Client: The target is TcpC, a conjugative transposon protein from Actinomyces.
Target sequence: MCGLAAGDQQVPVQAPVGDITTIAPGVGVPVVDGAGPGIRTGISRCFAHSPTGAVVASANWMKWFSSQQRLPEVITTLMAEGEDRDRLARQVDDGWDGSTTSPVGIKGFKVDVRSSDEVVVTLAVRTGRSSDEGLVSWPVLLRWENGDWKVVAPASNAWGQEPVASVAAGGFTEWNI
Starting antibody, heavy then light, each chain numbered sequentially: VH: EVQLVESGGGLVQPGGSLRLSCAASGLTLSDYNMRWVRQAPGKGLEWVSLITSGGRTFYADSVKGRFIISRHNSKNILYLQMNSLRAEDTAVYFCARELGFDDYDVWGQGTAVTVSA VL: DIQLTQSPSFLSASVGDRVTITCRASQGSIGFFAWYQQKPGRAPKLLIYATSILESGVPSRFSGSGSGTVFTLTISSLQPEDFATYYCQQGFGKHLTFGQGTKLEIK

Backbone model:
């Protein structure tokens, strides 16, 4: 339990205001007062039990995961328990050689609150291309588990990414990190 | 315009050495993960080596201990030192820039290496 | 280890035909899926990244789709310049791999 207060339960309609903390050269994660991460040593974690906390958690996970920084620890720390996570962890244990890559850029988000403990944050991401070229929607299912927001791994690594023409066309709230 | 140009290929005897170069223009090599990928005659593509933007190096099992990837940041050149060459190393060698999640958007034209007695 | 198997390995088709190339992974990957075109004596050219997004300058007759372990490349109306070998690719680190290739030839 990290002890961060739950805070405002409204779905954010604007980008969360915060800072970027560098986790590796050229790789940063968002830090938003009151929403998290409340623990910033090691894998950044501890997010508020709220829709804004889920948004910040999804972005933290995306930066860690997409940059391949410390993948085994990212999976065990930030992802929900289950067979699909364990399969992903085994794939990483078998095949990850410690190599890292540039993280995706985040350009926006959408939130679908399914319950107080289950939120889908769809991130609009780009894969190293400039501007809106190469924009992809990436739905991130989060579950409140063991006192924190955890990303749920999909079956067969089927994340549900889809191409998107622009932040505006996709109905995203703009957030550039 | 972004370009990668390989050089240094040629004919060499088994057990010999060769150093390949990959000169980059329109990009700074140290900003990107870079790979060497090879293609034996009539065969598919096989990754050989990786240098990350942070300078960590990785190798395919078939070349580990024999090949050394490196770069010279101020010259903007990527290198592949190939030692103890074998007939099965005969291939065209490409350098490629990684962009995003393991896609390779810029490739050089390749340089041919033939290992033959 | 992740293995990519393309089908068919060889395809003969006429200008104007619709062709589909399938790439099957032995298991799902955490990375994006990509397609490359290679003409004889040339370097591979990135066609599609992130499963379905066309690289800049790639004609709209190319499309990609798929999820999990099955991915496809479709050319909606084959042109003379499309006769080439096509490779799928996915993975990371040790598991970075290419499919064996699909050679697309003129009938």
């Amino acid at each position: 339990m990290c002890g961060l207060a739950a805070g405002d339960q409204q779905v954010p309609v604007q980008a969360p205001v915060g800072d970027i903390t560098t986790i590796a050269p050229g790789v940063g994660v968002p830090v938003v007062d009151g929403a998290g991460p409340g623990i910033r040593t090691g894998i950044s974690r501890c997010f508020a039990h709220s829709p804004t906390g889920a948004v910040v958690a999804s972005a933290n996970w995306m930066k860690w995961f997409s940059s391949q920084q410390r993948l085994p620890e990212v999976i065990t720390t930030l992802m929900a328990e289950g067979e699909d996570r364990d399969r992903l962890a085994r794939q990483v244990d078998d095949g990850w050689d410690g190599s890292t890559t540039s993280p995706v850029g985040i350009k926006g988000f959408k939130v679908d609150v399914r319950s107080s403990d289950e939120v889908v944050v769809t991130l609009a991401v780009r894969t190293g291309r400039s501007s809106d070229e190469g924009l992809v929607s990436w739905p991130v299912l989060l579950r409140w588990e063991n006192g924190d927001w955890k990303v749920v791994a999909p079956a067969s690594n089927a994340w549900g990414q889809e191409p998107v023409a622009s932040v505006a066309a996709g109905g995203f709230t703009e957030w550039n990190i | 315009e972004v370009q990668l140009v390989e050089s240094g290929g040629g004919l060499v005897q088994p057990g010999g050495s060769l150093r390949l170069s990959c000169a980059a223009s329109g990009l700074t090599l140290s900003d990107y993960n870079m790979r060497w990928v090879r293609q034996a005659p009539g065969k598919g593509l096989e990754w050989v080596s990786l240098i990350t933007s942070g300078g960590r190096t990785f190798y395919a099992d078939s070349v580990k201990g024999r090949f050394i990837i490196s770069r010279h940041n101020s010259k903007n050149i990527l290198y592949l030192q190939m030692n103890s060459l074998r007939a099965e190393d005969t291939a065209v060698y490409f350098c490629a820039r990684e962009l995003g999640f393991d896609d390779y958007d810029v490739w050089g034209q390749g340089t041919a290496v033939t290992v033959s007695a | 280890d992740i293995q990519l198997t393309q089908s068919p390995s060889f395809l003969s088709a006429s200008v104007g035909d619709r062709v589909t190339i399938t790439c099957r992974a032995s298991q799902g990957s955490i990375g994006f899926f990509a397609w490359y075109q290679q003409k004889p004596g040339r370097a591979p050219k990135l066609l599609i990244y992130a499963t379905s997004i066309l690289e800049s300058g790639v004609p709209s007759r190319f499309s990609g789709s798929g999820s999990g372990t099955v991915f496809t490349l479709t050319i909606s109306s084959l042109q003379p310049e499309d006769f080439a070998t096509y490779y799928c690719q996915q993975g990371f680190g040790k598991h970075l791999t290419f499919g064996q290739g699909t050679k697309l030839e003129i009938k």
Whether a mutation helps, hurts or leaves binding alone is a computed verdict here, resting on computed structures; nothing is measured.

Client: Take light His95Tyr first, in CDR-L3. What does the histidine do?

Consultant: It lies against the target's Asp94 and Gly95, and its side chain hydrogen-bonds to the backbone of Gly95. The mutant shows a large predicted gain and becomes the working design. Tyr95 still covers both residues and now hydrogen-bonds to Asp94. The larger aromatic ring probably suits this surface.

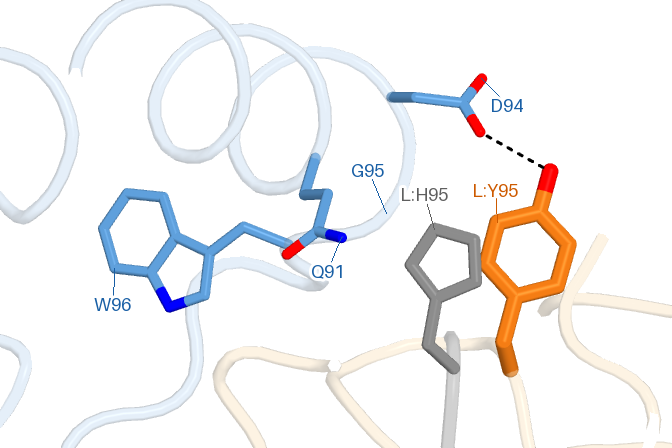
Light His95Tyr, old side chain gray and new one orange, with the target's Gln91, Asp94, Gly95 and Trp96 in blue. In every panel, a dashed line is a polar contact in that particular model; the description keeps to bonds found in a majority of the models.

Client: Next is light Ile53Leu in CDR-L2, one greasy side chain for another.

Consultant: Ile53 rests on the target's Thr127, Gly128 and Gly134. By the score the mutant is level with the working design, so the isoleucine stays. Leu53 keeps Thr127 and Gly134 but loses Gly128. The two side chains are alike in size and polarity, which may be why little changes.

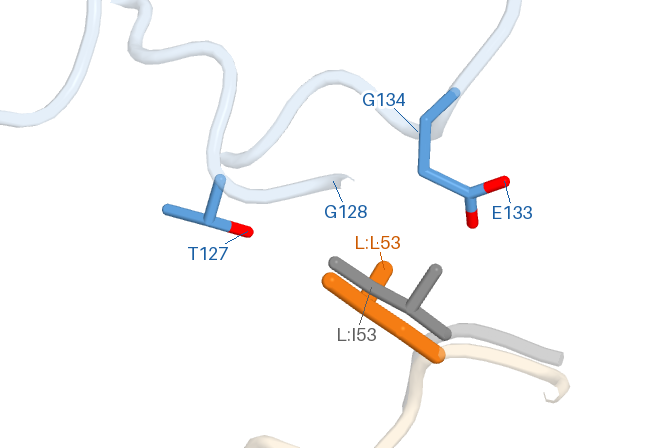
Light Ile53Leu, with the target's Thr127, Gly128, Glu133 and Gly134.

Client: And light Tyr49His? That is a framework position.

Consultant: A framework residue that touches the target, though: Tyr49 sits on Gly128 and Arg129, and its side chain hydrogen-bonds to Arg129's backbone and to Glu133. Predicted binding holds steady with histidine, and the working design is unchanged. His49 turns to Thr127 instead, with contact and a hydrogen bond. Perhaps another polar ring is an adequate substitute.

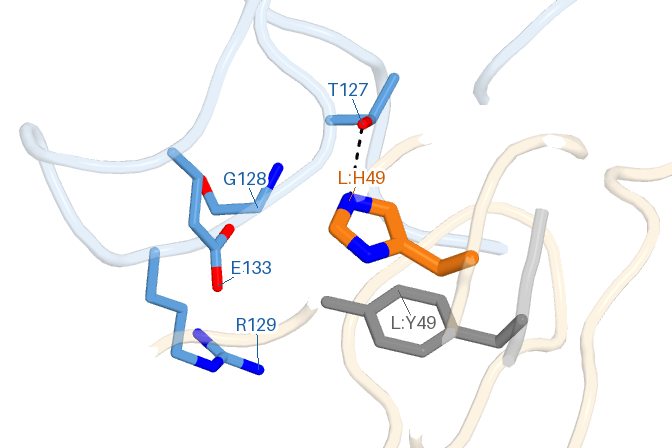
Light Tyr49His, with the target's Thr127, Gly128, Arg129 and Glu133.

Client: Light Phe92Tyr, in CDR-L3, adds just a hydroxyl. What surrounds that ring?

Consultant: The target's Leu71, Val92, Gly95 and Trp96, a largely nonpolar setting. The modelled interface deteriorates badly, and the mutation is dropped. Tyr92 hydrogen-bonds to the backbone of Gln91 but gives up Leu71 and Val92, and the whole binder shifts. A polar hydroxyl probably fits poorly among those nonpolar side chains.

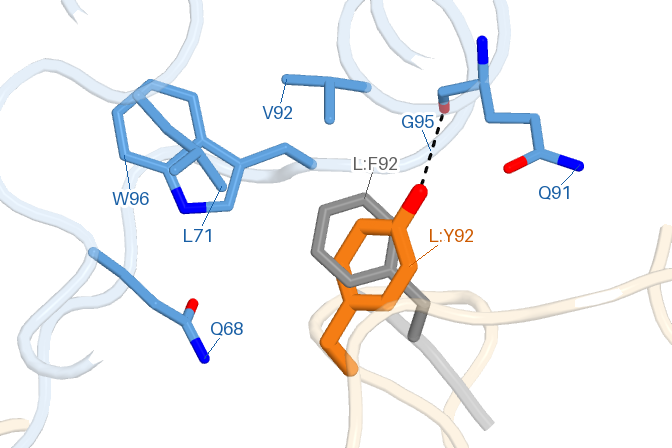
Light Phe92Tyr, with the target's Gln68, Leu71, Gln91, Val92, Gly95 and Trp96.

Client: Now a double mutant: heavy Leu99Val in CDR-H3 with light Gly93Asp in CDR-L3.

Consultant: Leu99 lies on the target's Arg129, while Gly93 only grazes Gly95, Trp96 and Asp97. Together the mutations bring a large predicted loss, and neither is kept. Val99 still reaches Arg129, and Asp93 still only skims Gly95 and Trp96. A new acid near the target's Asp97 may be repelled, but the pair leaves the blame unassigned.

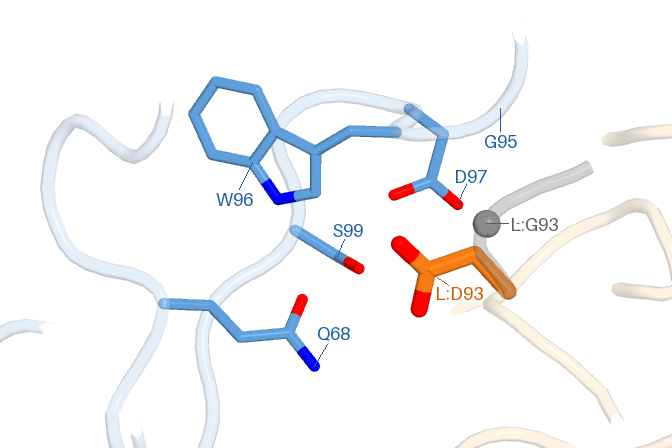
Light Gly93Asp, with the target's Gln68, Gly95, Trp96, Asp97 and Ser99.

Client: Light Gly28His, in CDR-L1, puts a side chain where there was none. What is the glycine's role?

Consultant: Its backbone hydrogen-bonds to the target's Gln91 and Asn157. The mutant is far inferior by the score, so Gly28 remains. His28 makes only fleeting contact with those two residues, both hydrogen bonds vanish, and the binder settles differently. The added bulk probably crowds a spot where the backbone needs to come close.

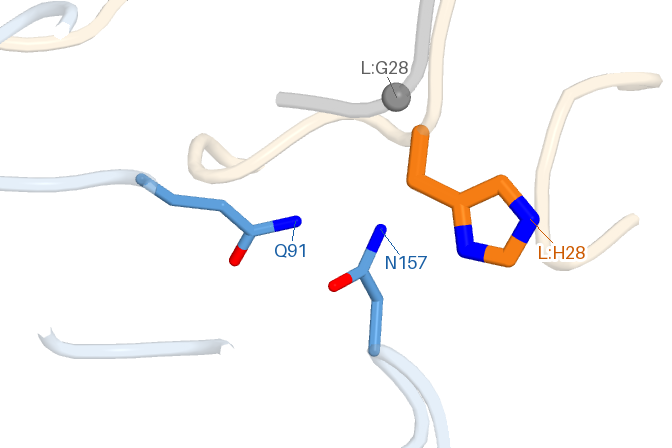
Light Gly28His, with the old binder laid onto the new pose and the target's Gln91 and Asn157.

Client: Two methionines at once: heavy Thr52Met in CDR-H2 and light Phe92Met in CDR-L3.

Consultant: Thr52 touches the target's Asp97; Phe92 fills the same nonpolar setting as before. The score barely separates this mutant from the working design, which stands. Met52 moves to Ser99 and Thr100, and Met92 covers Gln68, Leu71 and Trp96. Methionine is nonpolar like phenylalanine, which may be why position 92 accepts it, though a paired test cannot rule out offsetting effects.

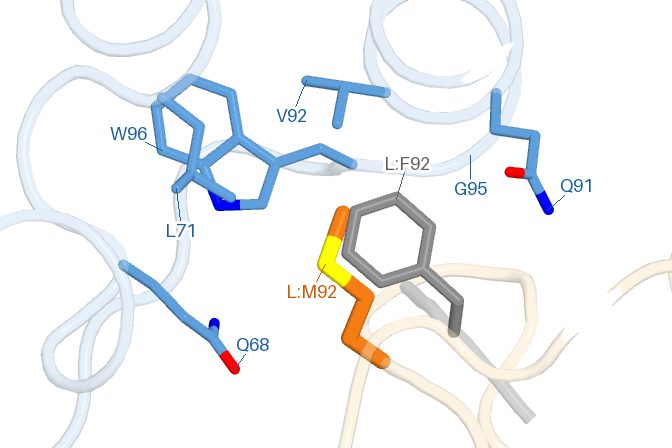
Light Phe92Met, with the target's Gln68, Leu71, Gln91, Val92, Gly95 and Trp96.

Client: Heavy Leu50Tyr, also in CDR-H2, offers a hydroxyl near an acid.

Consultant: The acid is the target's Asp97, which Leu50 already touches. No real change is predicted, and leucine is retained. Tyr50 keeps that contact and adds a hydrogen bond to Asp97. The contacts don't show why the extra bond earns nothing.

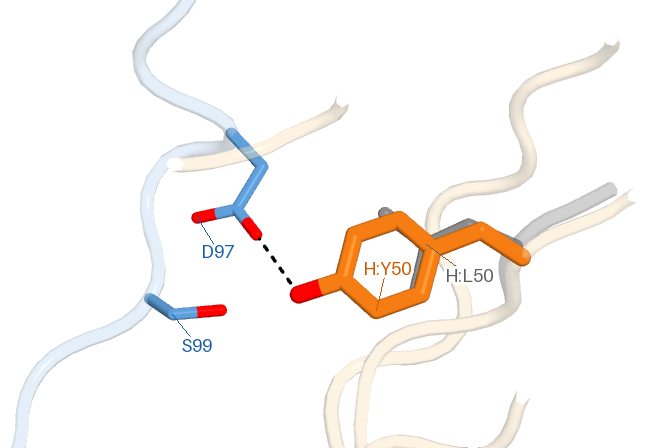
Heavy Leu50Tyr, with the target's Asp97 and Ser99.

Client: Heavy Gly100Arg is a big step up in size, in CDR-H3.

Consultant: Gly100 merely brushes the target's Thr101. The mutant comes out even with the working design and isn't adopted. Arg100 hydrogen-bonds to the backbones of Ser102 and Pro103. There is evidently room for the long side chain, but its new bonds bring no predicted benefit, for reasons the contacts leave open.

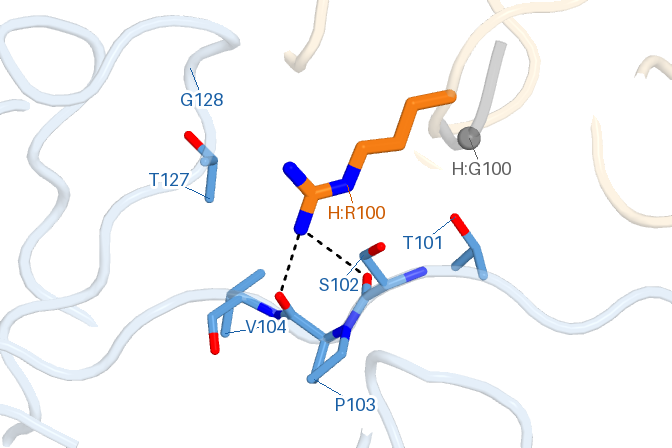
Heavy Gly100Arg, with the target's Thr101, Ser102, Pro103, Val104, Thr127 and Gly128.

Client: Another pair: heavy Phe101Tyr in CDR-H3 and light Thr51Asn in CDR-L2.

Consultant: Phe101 lies on the target's Val104 and Thr127; Thr51 has no lasting contact. The modelled interface improves, and both mutations enter the working design. Tyr101 stays on Thr127 and hydrogen-bonds to its backbone, while Asn51 just grazes Gln161. A ring that also carries a polar group may suit this spot, but the two mutations are never separated.

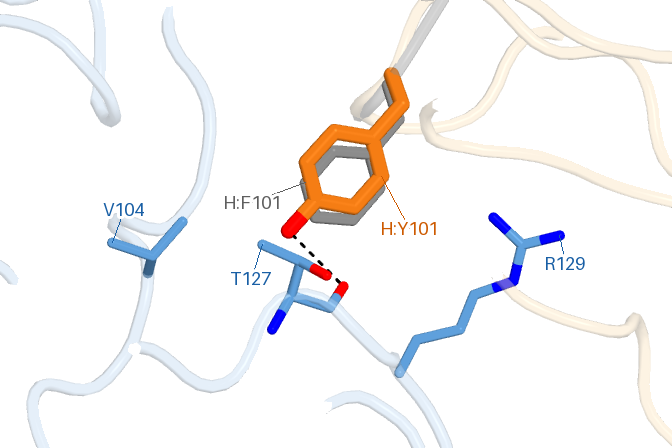
Heavy Phe101Tyr, with the target's Val104, Thr127 and Arg129.

Client: Back to light position 53, this time Ile53Thr, smaller and polar.

Consultant: In the current working design, Ile53 leans only on the target's Gly134. Threonine is superior by the score, a clear predicted gain, and is carried forward. Thr53 keeps Gly134 and adds a hydrogen bond to Thr127. Leucine could not offer that bond, so polarity is the likely advantage here.

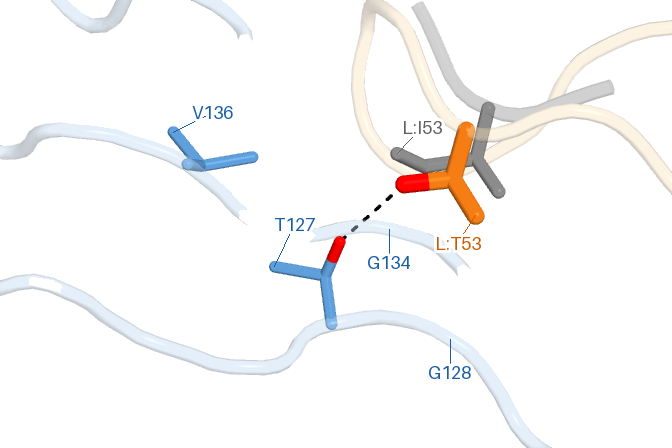
Light Ile53Thr, with the target's Thr127, Gly128, Gly134 and Val136.

Client: Heavy Asp103Leu removes a charge from CDR-H3. What is that charge doing?

Consultant: It forms a salt bridge with the target's Arg129. Without it there is a predicted loss, and Asp103 stays. Leu103 finds no stable partner on the target, and neighbouring heavy Tyr101 swaps Thr127 for Thr101, Ser102 and Val104. A nonpolar side chain cannot answer arginine's positive charge, the probable reason.

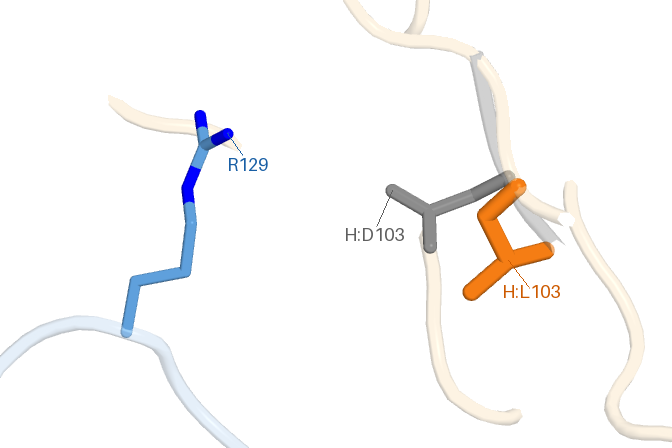
Heavy Asp103Leu, with the target's Arg129.

Client: Heavy Leu99Pro puts a rigid residue in the same loop.

Consultant: Leu99 rests on the target's Arg129. Predicted binding is essentially untouched, and the leucine stays. Pro99 maintains the Arg129 contact, which may be enough, even though heavy Asn33 loses a hydrogen bond to Asp97 and heavy Tyr101 loses its bond to Thr127's backbone.

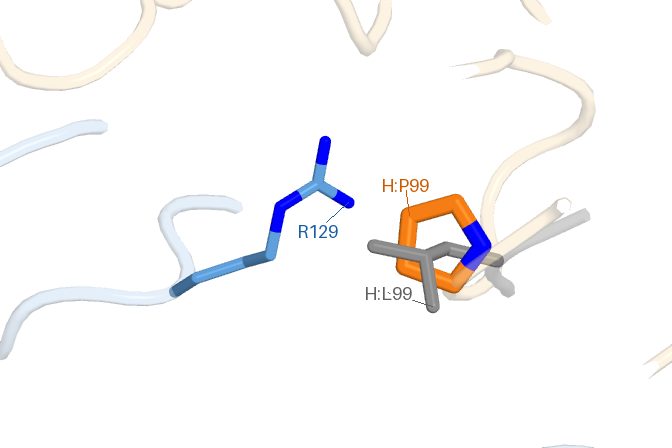
Heavy Leu99Pro, with the target's Arg129.

Client: Light Tyr95Trp trades one large ring for another. Does the tyrosine's hydrogen bond matter?

Consultant: Tyr95 has that bond to the target's Asp94 and also covers Asp94 and Gly95. The mutant matches the working design by the score, so tyrosine is kept. Trp95 loses the bond but covers the same two residues. That suggests the broad aromatic surface counts for more than the hydrogen bond.

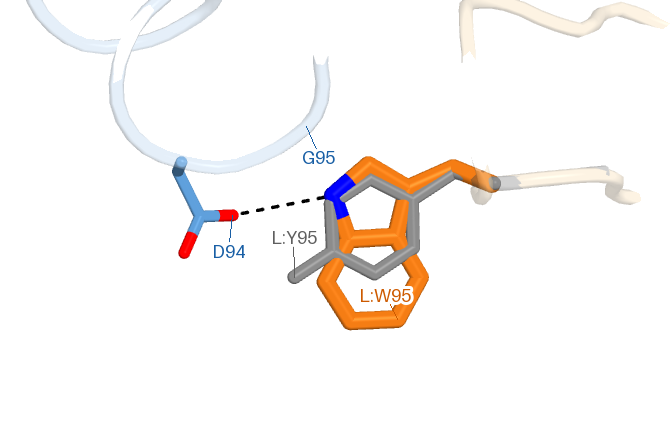
Light Tyr95Trp, with the target's Asp94 and Gly95.

Client: Light Tyr49Asn returns to the framework position, now without a ring.

Consultant: Tyr49 here contacts the target's Gly128 and Arg129 and hydrogen-bonds to Arg129's backbone. The modelled interface deteriorates, and the mutation is rejected. Asn49 touches only Arg129 and has no hydrogen bond. Its small side chain probably cannot replace the ring's coverage.

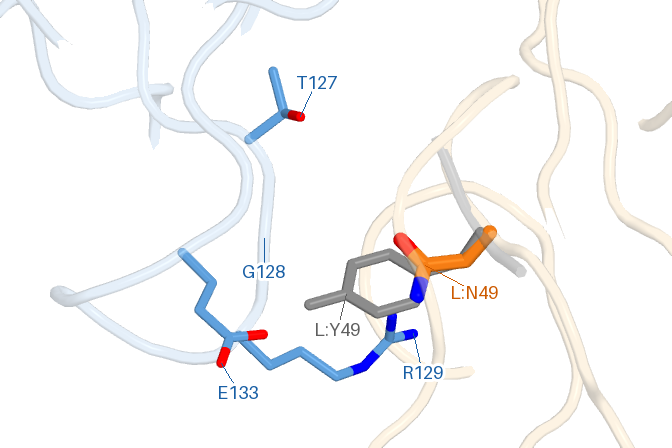
Light Tyr49Asn, with the target's Thr127, Gly128, Arg129 and Glu133.

Client: Heavy Asn33Gly, in CDR-H1, strips a side chain away entirely.

Consultant: That side chain hydrogen-bonds to the target's Asp97 and Ser99. Even so, the predictions register no meaningful difference, and Asn33 is left in place. Gly33 has no steady contact with the target. Those two polar bonds seem to contribute little, perhaps because they only replace bonds to water.

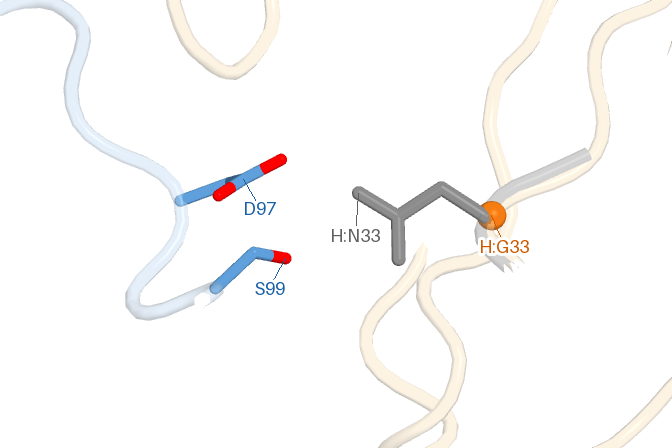
Heavy Asn33Gly, with the target's Asp97 and Ser99.

Client: And light Tyr49Asp, an acid beside the target's Arg129?

Consultant: The tyrosine's contacts are those described for the asparagine mutant. With aspartate, a large loss is predicted, and Tyr49 stays. Asp49 does form a salt bridge with Arg129, but contact with Gly128 goes. Losing the ring's coverage may outweigh the new charge pair, though the contacts don't fully explain so large a drop.

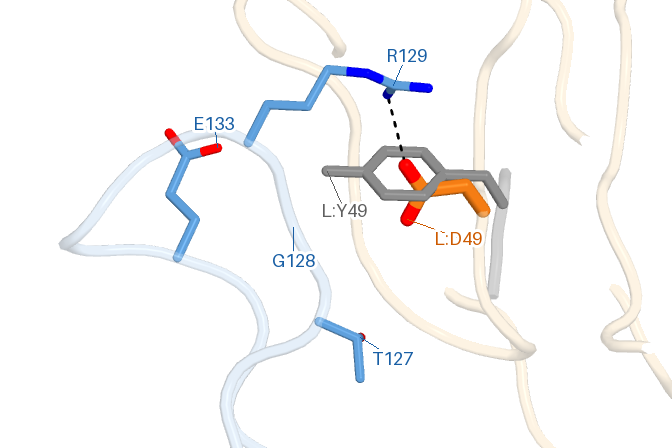
Light Tyr49Asp, with the target's Thr127, Gly128, Arg129 and Glu133.

Client: Which design stands at the end?

Consultant: The working design with heavy Phe101Tyr and light Thr51Asn/Ile53Thr/His95Tyr. Its predicted gain over the starting antibody is large.
Final design, heavy then light: VH: EVQLVESGGGLVQPGGSLRLSCAASGLTLSDYNMRWVRQAPGKGLEWVSLITSGGRTFYADSVKGRFIISRHNSKNILYLQMNSLRAEDTAVYFCARELGYDDYDVWGQGTAVTVSA VL: DIQLTQSPSFLSASVGDRVTITCRASQGSIGFFAWYQQKPGRAPKLLIYANSTLESGVPSRFSGSGSGTVFTLTISSLQPEDFATYYCQQGFGKYLTFGQGTKLEIK

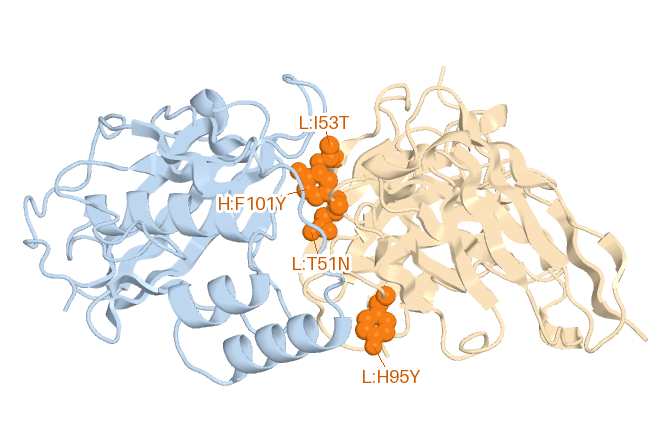
The whole final complex, target pale blue and binder pale orange, with the side chains that differ from the start as orange spheres.

Client: So what does this target want from a binder?

Consultant: The predictions favor a light chain that covers the target's 91 to 96 stretch with rings. Position 95 wants a large aromatic, tyrosine or tryptophan. Position 92 wants a nonpolar side chain: phenylalanine serves well, methionine appears tolerable from a paired test, and tyrosine is to be avoided. Position 28 should stay glycine, so its backbone can reach Gln91 and Asn157.

Around Arg129 and Thr127, heavy position 103 favors an acid to pair with the arginine. Light position 53 favors a small polar threonine over isoleucine, and leucine brings no gain. Light position 49 favors tyrosine; histidine holds up in an earlier working design, whereas asparagine and especially aspartate cost binding. An acid near Arg129 is therefore not automatically useful: it depends on what it displaces. Tyrosine at heavy 101 looks promising, but its gain is shared with light Thr51Asn.

Heavy positions 33, 50 and 100 tolerate the changes tried, so new hydrogen bonds there are poor goals by themselves. Heavy 99 accepts proline, but valine there was tried only alongside light Gly93Asp, in a mutant that fared far worse. An acid at light 93, near the target's own acids, is best avoided until it is tested alone.